# Fitting a nanobody to the N-terminal helix of HypA

An exposed helix presents a mixed chemical surface. A binder must cover its nonpolar side chains while accommodating the polar and charged groups beside them, which are costly to remove from water. The site considered here lies on the hydrogenase maturation factor HypA from Bacteroidota and includes the N-terminal helix, a second helix, a strand and nearby loops.

Target sequence: MHELSIALGIVKIAEDETAKAKATSVTKIELEIGVLSGIELDSLNFIWESAIKDTVLEFAEKEIVVIKGKGKCVDCDTEFEMENLFDPCPYCQSYFKAILQGKELRVKALEVI

Starting nanobody (VHH) sequence: EVQLVESGGGLVQAGGSLRLSCAASGFTDSTYVMDWYRQAPGKQRVVVASISDVGRTQYSNSVKGRFTISRDNAKNTVYLQMNSLKPEDTAVYYCAALEVRGETIEPAYWGQGTQVTVSS

The two are predicted to dock like this:
Amino acid sequence: MHELSIALGIVKIAEDETAKAKATSVTKIELEIGVLSGIELDSLNFIWESAIKDTVLEFAEKEIVVIKGKGKCVDCDTEFEMENLFDPCPYCQSYFKAILQGKELRVKALEVI
Amino acid sequence: EVQLVESGGGLVQAGGSLRLSCAASGFTDSTYVMDWYRQAPGKQRVVVASISDVGRTQYSNSVKGRFTISRDNAKNTVYLQMNSLKPEDTAVYYCAALEVRGETIEPAYWGQGTQVTVSS
């Protein structure tokens, strides 16, 4: 999985935003992570402490908001909740769909000092 | 368009070393975290090492102490120095670029891969 590179990307965002605010550290970071993003949260949590050491995030509280997957069937226009990218439409069994949400990977909020 | 081209793979005996290179082109003004992944036969593709634009590194436990990732921003090139190679390091190695844009991390760009084979 790519959780190591994701953690470095999150650190980059936090460092840039802390610098723009002319702050020195982050006290809390809130992440939005979609269920269809391909990120294993247990893996991210496992490597998190090593990734944030000696960074602005070292002592930050981390919160993760999980965003539910949602698709729209191309064949019948029905919107449905998705747990996996390959889930078919529950109404017509089509595999052709547009992903409306669930691929999110972003820093939603930072609290700095 | 971002393009990544790996090179440096090959056949090596256990205990040996290889240096992989990944030449990048098409980068925008965004920041890119550069990665090496590998995919052994019949296995999922997994991250091996990552390096930020300012040189922060992370390694998987399986390669920590043996592999070193580095980058040359002037050449847009990322390297993976692989030492003390083991047969279980046999895999196709992929370079990836993870674009950091504003507060969002975008899906990665991928290279074509380069084969590394470690014989016993």
């Amino acid at each position: 999985m790519h959780e190591l590179s994701i953690a470095l990307g999150i650190v980059k965002i936090a460092e840039d935003e802390t610098a723009k605010a002319k702050a020195t550290s982050v006290t809390k970071i809130e992440l939005e992570i979609g269920v269809l993003s391909g990120i294993e949260l247990d893996s991210l949590n496992f490597i998190w402490e090593s990734a944030i050491k000696d960074t602005v995030l070292e002592f930050a509280e981390k919160e993760i908001v999980v965003i539910k997957g949602k698709g729209k069937c191309v064949d019948c226009d029905t919107e449905f909740e998705m747990e996996n990218l390959f889930d078919p439409c529950p109404y017509c069994q089509s595999y052709f769909k547009a992903i409306l949400q669930g691929k999110e990977l972003r820093v939603k909020a930072l609290e700095v000092i | 368009e971002v393009q990544l081209v790996e090179s440096g793979g090959g056949l090596v005996q256990a205990g040996g070393s290889l240096r992989l290179s990944c030449a990048a082109s098409g980068f925008t003004d965004s920041t890119y975290v550069m990665d090496w992944y590998r995919q052994a036969p019949g296995k999922q593709r997994v991250v091996v090492a990552s390096i930020s634009d300012v040189g922060r590194t992370q390694y998987s436990n399986s390669v920590k102490g043996r592999f070193t990732i580095s980058r040359d921003n002037a050449k847009n090139t990322v390297y993976l120095q692989m030492n003390s190679l083991k047969p279980e390091d046999t895999a196709v190695y992929y370079c990836a670029a993870l674009e950091v844009r504003g507060e969002t991390i975008e899906p990665a760009y991928w290279g074509q891969g380069t084969q590394v084979t470690v014989s016993s």

All structures and outcomes come from computed models of the complex, not from measurements. Residues are numbered sequentially along each chain, without an antibody numbering scheme. Every substitution is in the nanobody, and each mutant is compared with the parent, the best design so far, which is replaced only when a mutant improves on it.

## 1. L to H at position 98

Changing L to H at position 98, in CDR3, puts the mutant behind in the prediction. The parent's leucine rests against target S5 and I6, whereas the mutant cannot be placed reliably on HypA. A polar ring may be a poor replacement for an aliphatic side chain here.

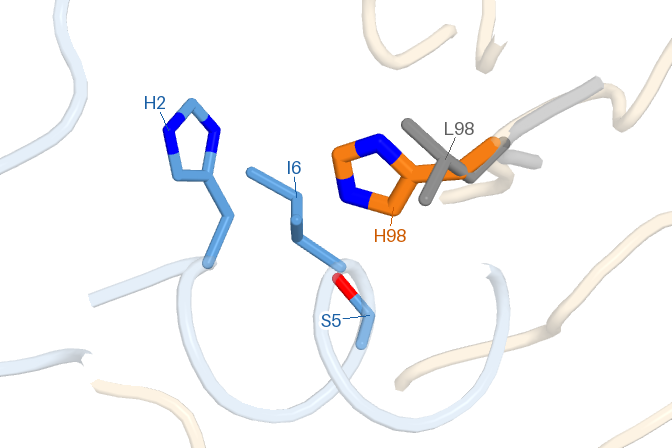
L to H at position 98, with the old side chain in gray, the new one in orange and target H2, S5 and I6 in blue. Only one of the repeated predictions is pictured each time, with dashes for its possible hydrogen bonds; the discussion ignores those that don't recur across predictions.

## 2. E to L at position 103

With E to L at position 103, also in CDR3, the nanobody is predicted to bind more tightly. The glutamate lies near target E17, bringing like charges together. Leucine instead lies against E17 and preserves the main-chain hydrogen bond to target V107. Relief of repulsion probably outweighs the lost contact between nanobody S50 and target S5. This mutant becomes the parent.

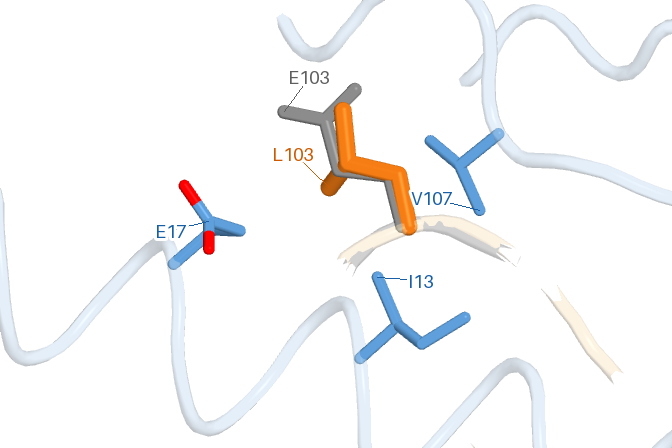
E to L at position 103, beside target I13, E17 and V107.

## 3. L to P at position 98 and I to W at position 105

Combining L to P at position 98 with I to W at position 105 gives a mutant that is far inferior by the score. In the parent, these CDR3 residues cover the helix, and I105 meets target I6, G9 and I10 while pairing its backbone with target L105. The mutant has no dependable binding geometry. Proline could distort the loop and tryptophan could crowd the helix, but their effects cannot be separated.

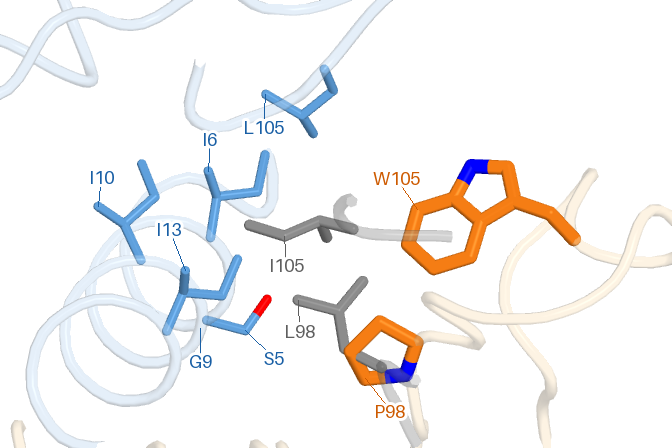
L to P at position 98 and I to W at position 105, overlaid on the parent's pose near target S5, I6, G9, I10 and L105.

## 4. I to M at position 51

The substitution of I to M at position 51, in CDR2, leaves the prediction essentially unchanged. Either side chain only grazes target L8, which may explain the tolerance. Nanobody Q58 loses its hydrogen bond to the backbone of target S50 at no evident cost. The parent keeps I51.

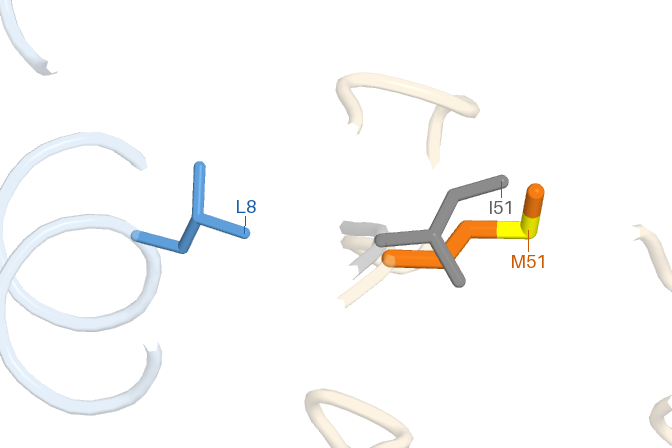
I to M at position 51, near target L8.

## 5. Q to L at position 58

A mutant carrying Q to L at position 58, in CDR2, comes out ahead in the prediction. Glutamine sits against target L4, L8 and A51 and hydrogen-bonds to the backbone of target S50. Leucine gives up that bond but contacts the same residues, and its hydrocarbon side chain probably suits this largely nonpolar patch better.

Elsewhere, nanobody Y37 gains a hydrogen bond to target H2, nanobody W110 meets the same histidine, and nanobody S52 reaches target L8. L58 is carried forward.

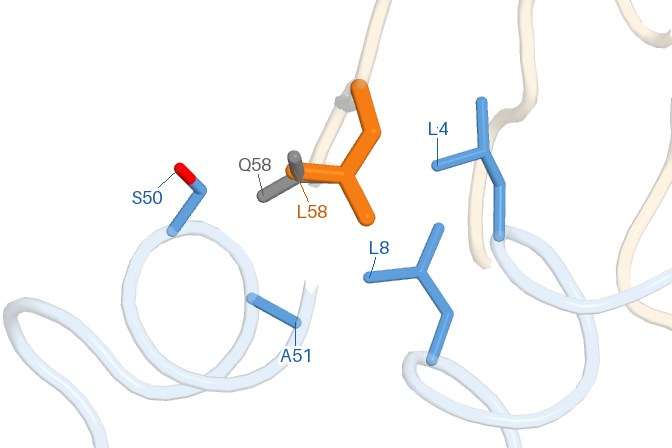
Q to L at position 58, among target L4, L8, S50 and A51.

## 6. Y to H at position 32

Changing Y to H at position 32, in CDR1, is expected to give a weaker binder. Neither residue touches HypA consistently, yet the contacts just gained by nanobody Y37, S52 and W110 disappear. The effect seems indirect, perhaps through the shape of CDR1, and Y32 stays.

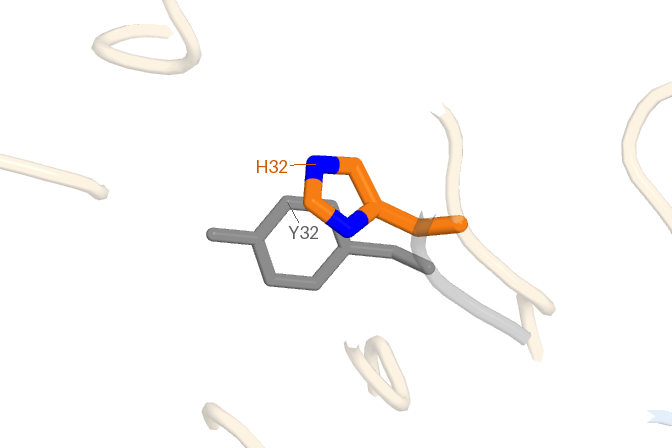
Y to H at position 32, with no target residue close enough to be drawn.

## 7. I to L at position 105

With I to L at position 105, mutant and parent are about level by the score. Leucine retains the contacts with target I6, G9 and L105, including the backbone hydrogen bond, and exchanges target I10 for I13. Nanobody V100 loses touch with target G9. The isomers appear to fill this space comparably, and the parent is unchanged.

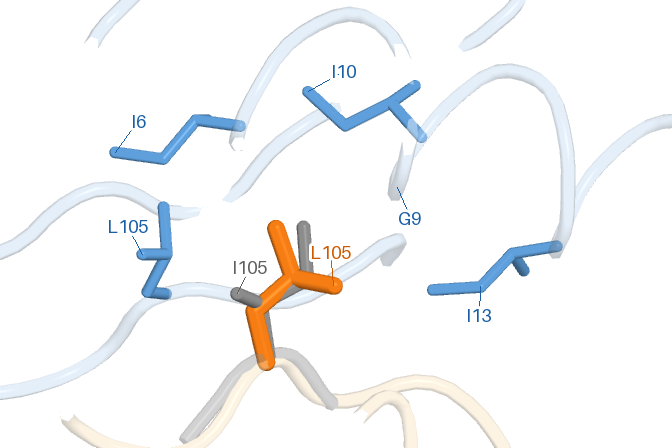
I to L at position 105, against target I6, G9, I10, I13 and L105.

## 8. D to F at position 29 and I to L at position 105

Pairing D to F at position 29, in CDR1, with I to L at position 105 yields a mutant that is superior by the score. Leucine again trades target I10 for I13, while position 29 has no persistent contact before or after. Nanobody R45 and V47 gain main-chain hydrogen bonds to target M1, and nanobody D35 settles against target S5. In exchange, nanobody T31 and V33 lose contact with target K12 and S5, respectively, and nanobody Y37 loses a bond to the backbone of M1.

Because the leucine alone makes little difference, F29 probably contributes, although its own contacts do not explain how. Both substitutions enter the parent.

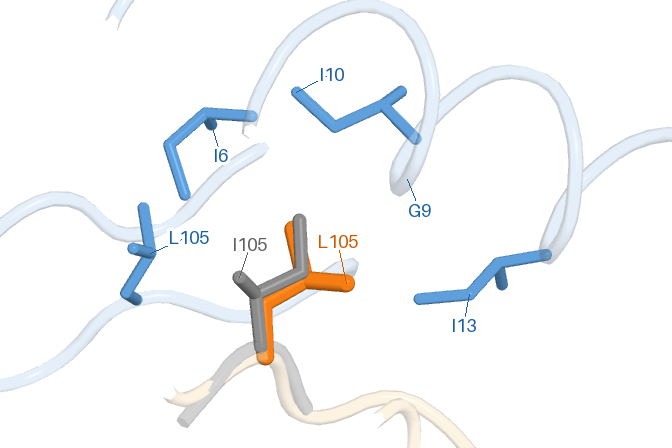
The I to L substitution at position 105 of this double mutant, with target I6, G9, I10, I13 and L105.

## 9. L to S at position 98

After a change of L to S at position 98, the nanobody is predicted to bind much more weakly. In the current parent, leucine only brushes target S5, I6 and G9, and serine makes similarly faint contact with target H2 and S5. Nanobody L103 gains contacts with target I10, L105 and R106, but nanobody V33 and D35 lose their packing against the helix, and R45 loses its bond to target M1. Leucine may therefore help to seat the nanobody, a role that serine, like histidine, seems unable to fill.

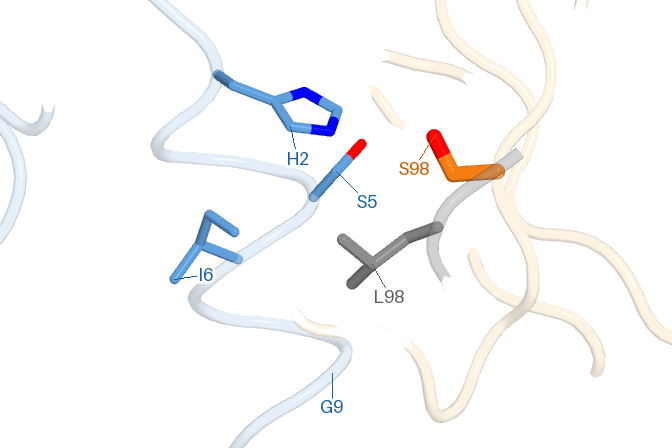
L to S at position 98, near target H2, S5, I6 and G9.

## 10. R to H at position 56

The mutant with R to H at position 56, in CDR2, is inferior by the score. Arginine forms a salt bridge with target E15, hydrogen-bonds to the backbone of target D54 and lies against target T55. Histidine only skims this region, probably because it is shorter and mostly uncharged. The bond from nanobody Y37 to target H2 and the contact of nanobody S52 with target L8 also go. R56 is retained.

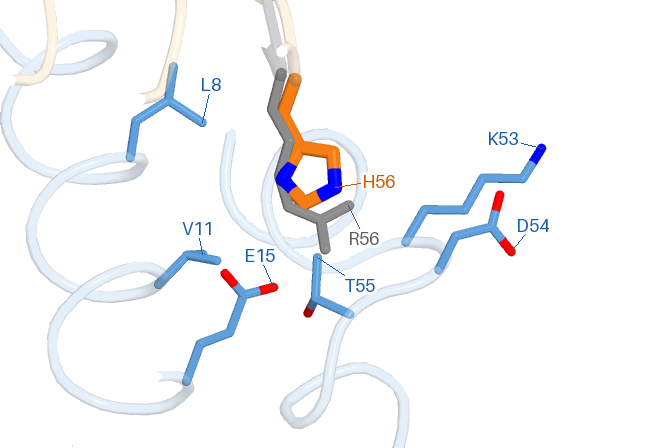
R to H at position 56, with target L8, V11, E15, D54 and T55.

## 11. V to Y at position 33

Changing V to Y at position 33, in CDR1, leaves the mutant far behind in the prediction. Valine fits against target L8, but with tyrosine the model finds no convincing arrangement of the complex. The likely difficulty is a large ring in a space suited to a small branched side chain.

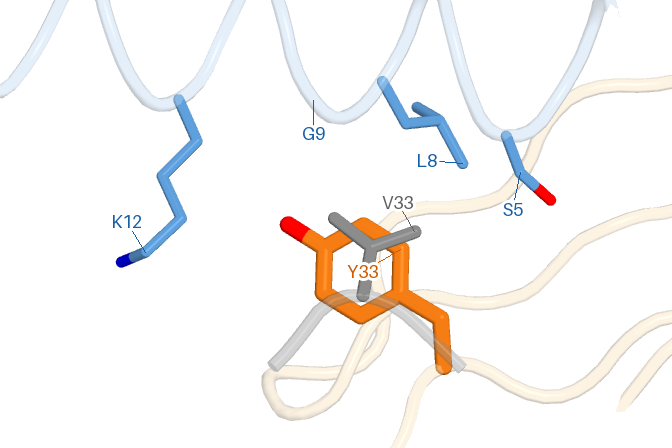
V to Y at position 33, facing target S5, L8, G9 and K12.

## 12. L to I at position 105

Reverting L to I at position 105 makes no appreciable difference to predicted binding. Isoleucine contacts target I10 in place of I13, the backbone bond persists, and nanobody V100 regains target G9. This supports the inference that F29 accounts for the gain in mutant 8. The parent keeps its leucine.

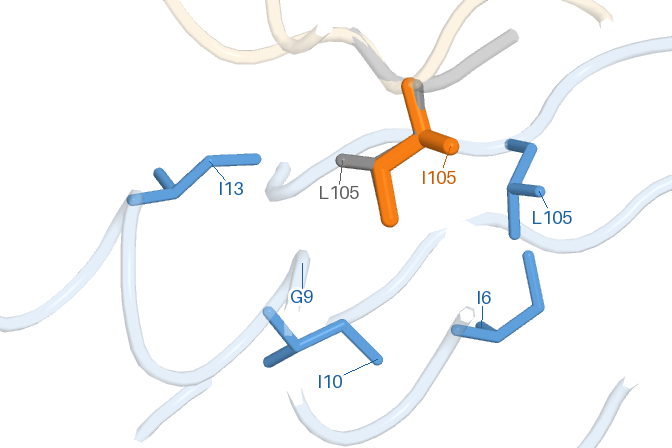
L to I at position 105, beside target I6, G9, I10, I13 and L105.

## 13. D to S at position 53

A nanobody with D to S at position 53, in CDR2, is expected to be a much weaker binder. Aspartate lies against target K12 and forms a salt bridge with it, whereas neutral serine scarcely reaches the lysine. Farther away, nanobody V47 loses its bond to target M1 and its contact with H2, and nanobody S50 loses its bond to target S5. The charge pair plausibly keeps the wider interface in register, and D53 stays.

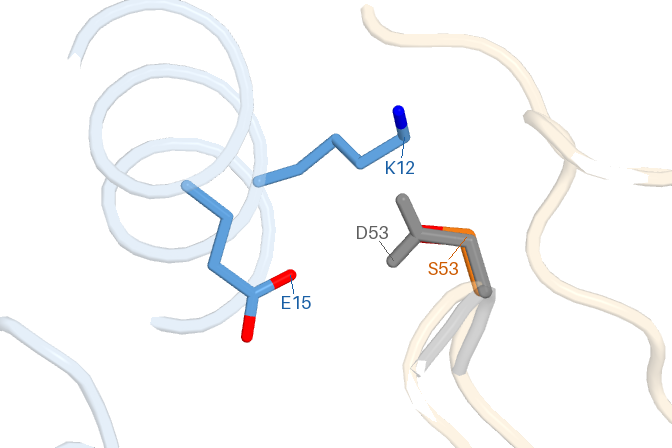
D to S at position 53, with the parent overlaid on the mutant's pose near target K12 and E15.

## 14. S to F at position 50 and L to I at position 105

Together, S to F at position 50 and L to I at position 105 make the design far inferior by the score. In the parent, S50 of CDR2 touches target L4 and hydrogen-bonds to the backbone of target S5. The mutant's placement is too uncertain to assign contacts. Since isoleucine at 105 is tolerated alone, suspicion falls on phenylalanine, which is bulky and has no hydroxyl.

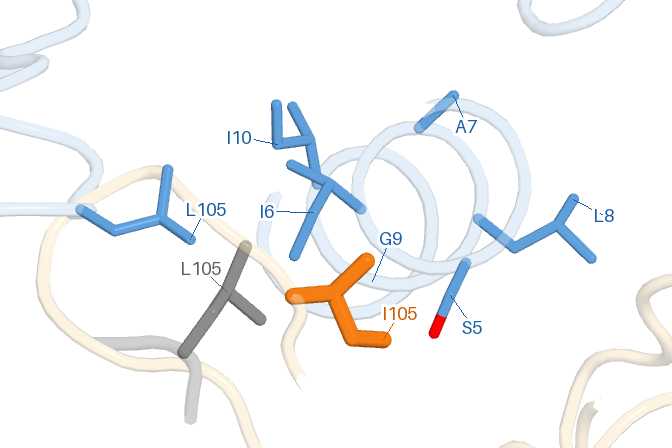
The L to I substitution at position 105 of this double mutant, overlaid on the parent's pose near target I6, G9, I10 and L105.

## 15. D to T at position 53 and R to K at position 56

The combination of D to T at position 53 and R to K at position 56 is predicted to bind far more weakly. The parent's residues form salt bridges with target K12 and E15, and no trustworthy complex emerges once they are replaced. Threonine removes a negative charge, while lysine stays positive but lacks arginine's broad hydrogen-bonding group. Either or both could be responsible.

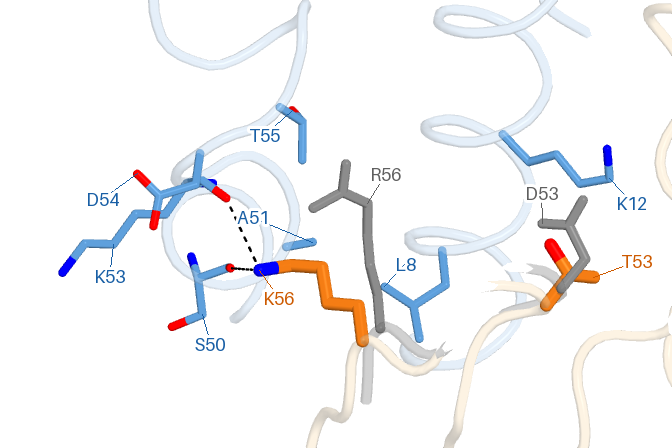
D to T at position 53 and R to K at position 56, near target L8, K12, D54 and T55.

## 16. S to L at position 50

With S to L at position 50, the mutant comes out far behind in the prediction. Its side chain cannot reproduce serine's hydrogen bond to the backbone of target S5, and its orientation on HypA is unresolved. Taken with the phenylalanine mutant, this suggests that position 50 sits too close to the helix for a large nonpolar group.

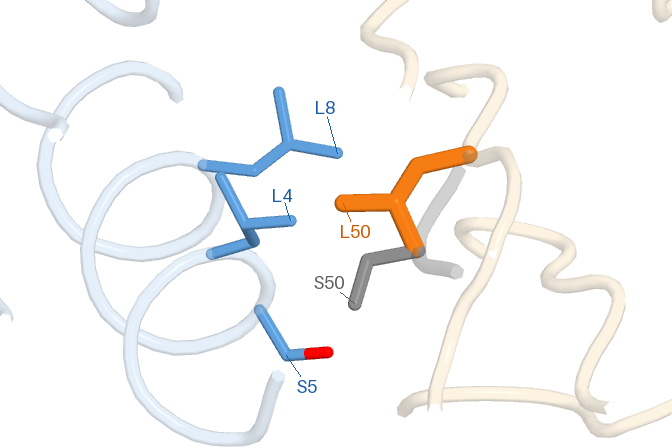
S to L at position 50, next to target L4, S5 and L8.

## 17. R to S at position 56 and L to A at position 105

Changing R to S at position 56 and L to A at position 105 is expected to produce a much weaker binder. Both side chains are shortened, one where the parent reaches target E15, D54 and T55, the other where it covers target I6, G9 and I13. No reliable binding mode is found. Lost charge pairing and lost nonpolar contact may both matter, in unknown proportions.

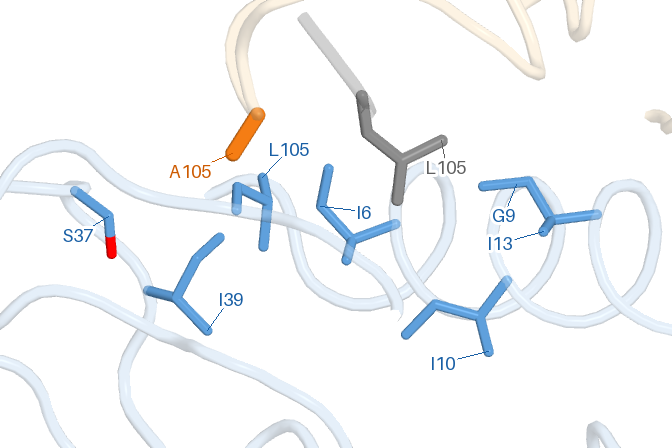
The L to A substitution at position 105 of this double mutant, overlaid on the parent's pose near target I6, G9, I10, I13 and L105.

## What HypA asks of a binder

The best design overall is mutant 8, which is predicted to bind far more tightly than the starting nanobody. It carries D to F at position 29, Q to L at position 58, E to L at position 103 and I to L at position 105.

Final sequence: EVQLVESGGGLVQAGGSLRLSCAASGFTFSTYVMDWYRQAPGKQRVVVASISDVGRTLYSNSVKGRFTISRDNAKNTVYLQMNSLKPEDTAVYYCAALEVRGLTLEPAYWGQGTQVTVSS

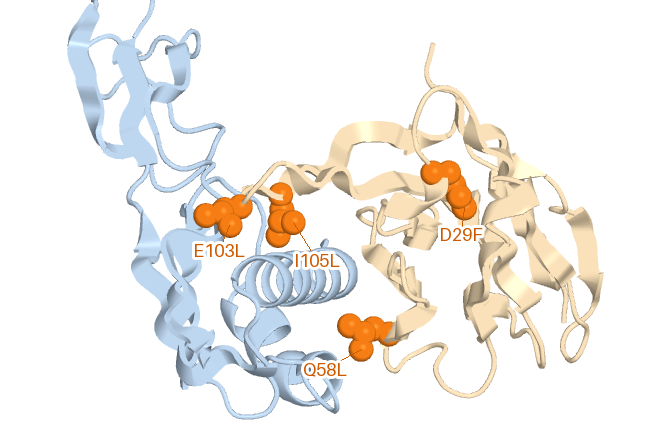
The whole final complex, with HypA in pale blue, the nanobody in pale orange and the side chains that differ from the start as orange spheres.

The predictions favor aliphatic side chains over the nonpolar parts of the site: leucine at 58 against target L4, L8 and A51, and either leucine or isoleucine at 105 between helix and strand. At 103, beside target E17, leucine is preferred to a like charge. The backbones of positions 103 and 105 pair with the target strand, while framework residues Y37, R45, V47 and W110 hold the target's N-terminus. Complementary charges are favored in CDR2, with aspartate at 53 for target K12 and arginine at 56 for target E15.

Close to the helix, the models prefer compact residues, valine at 33 and serine at 50. They also favor F29, Y32 and L98 in the nanobody, although these make little or no direct contact. The changes they disfavor are added bulk at 33 or 50, a polar residue at 98, an acid facing target E17, and the loss of either salt bridge.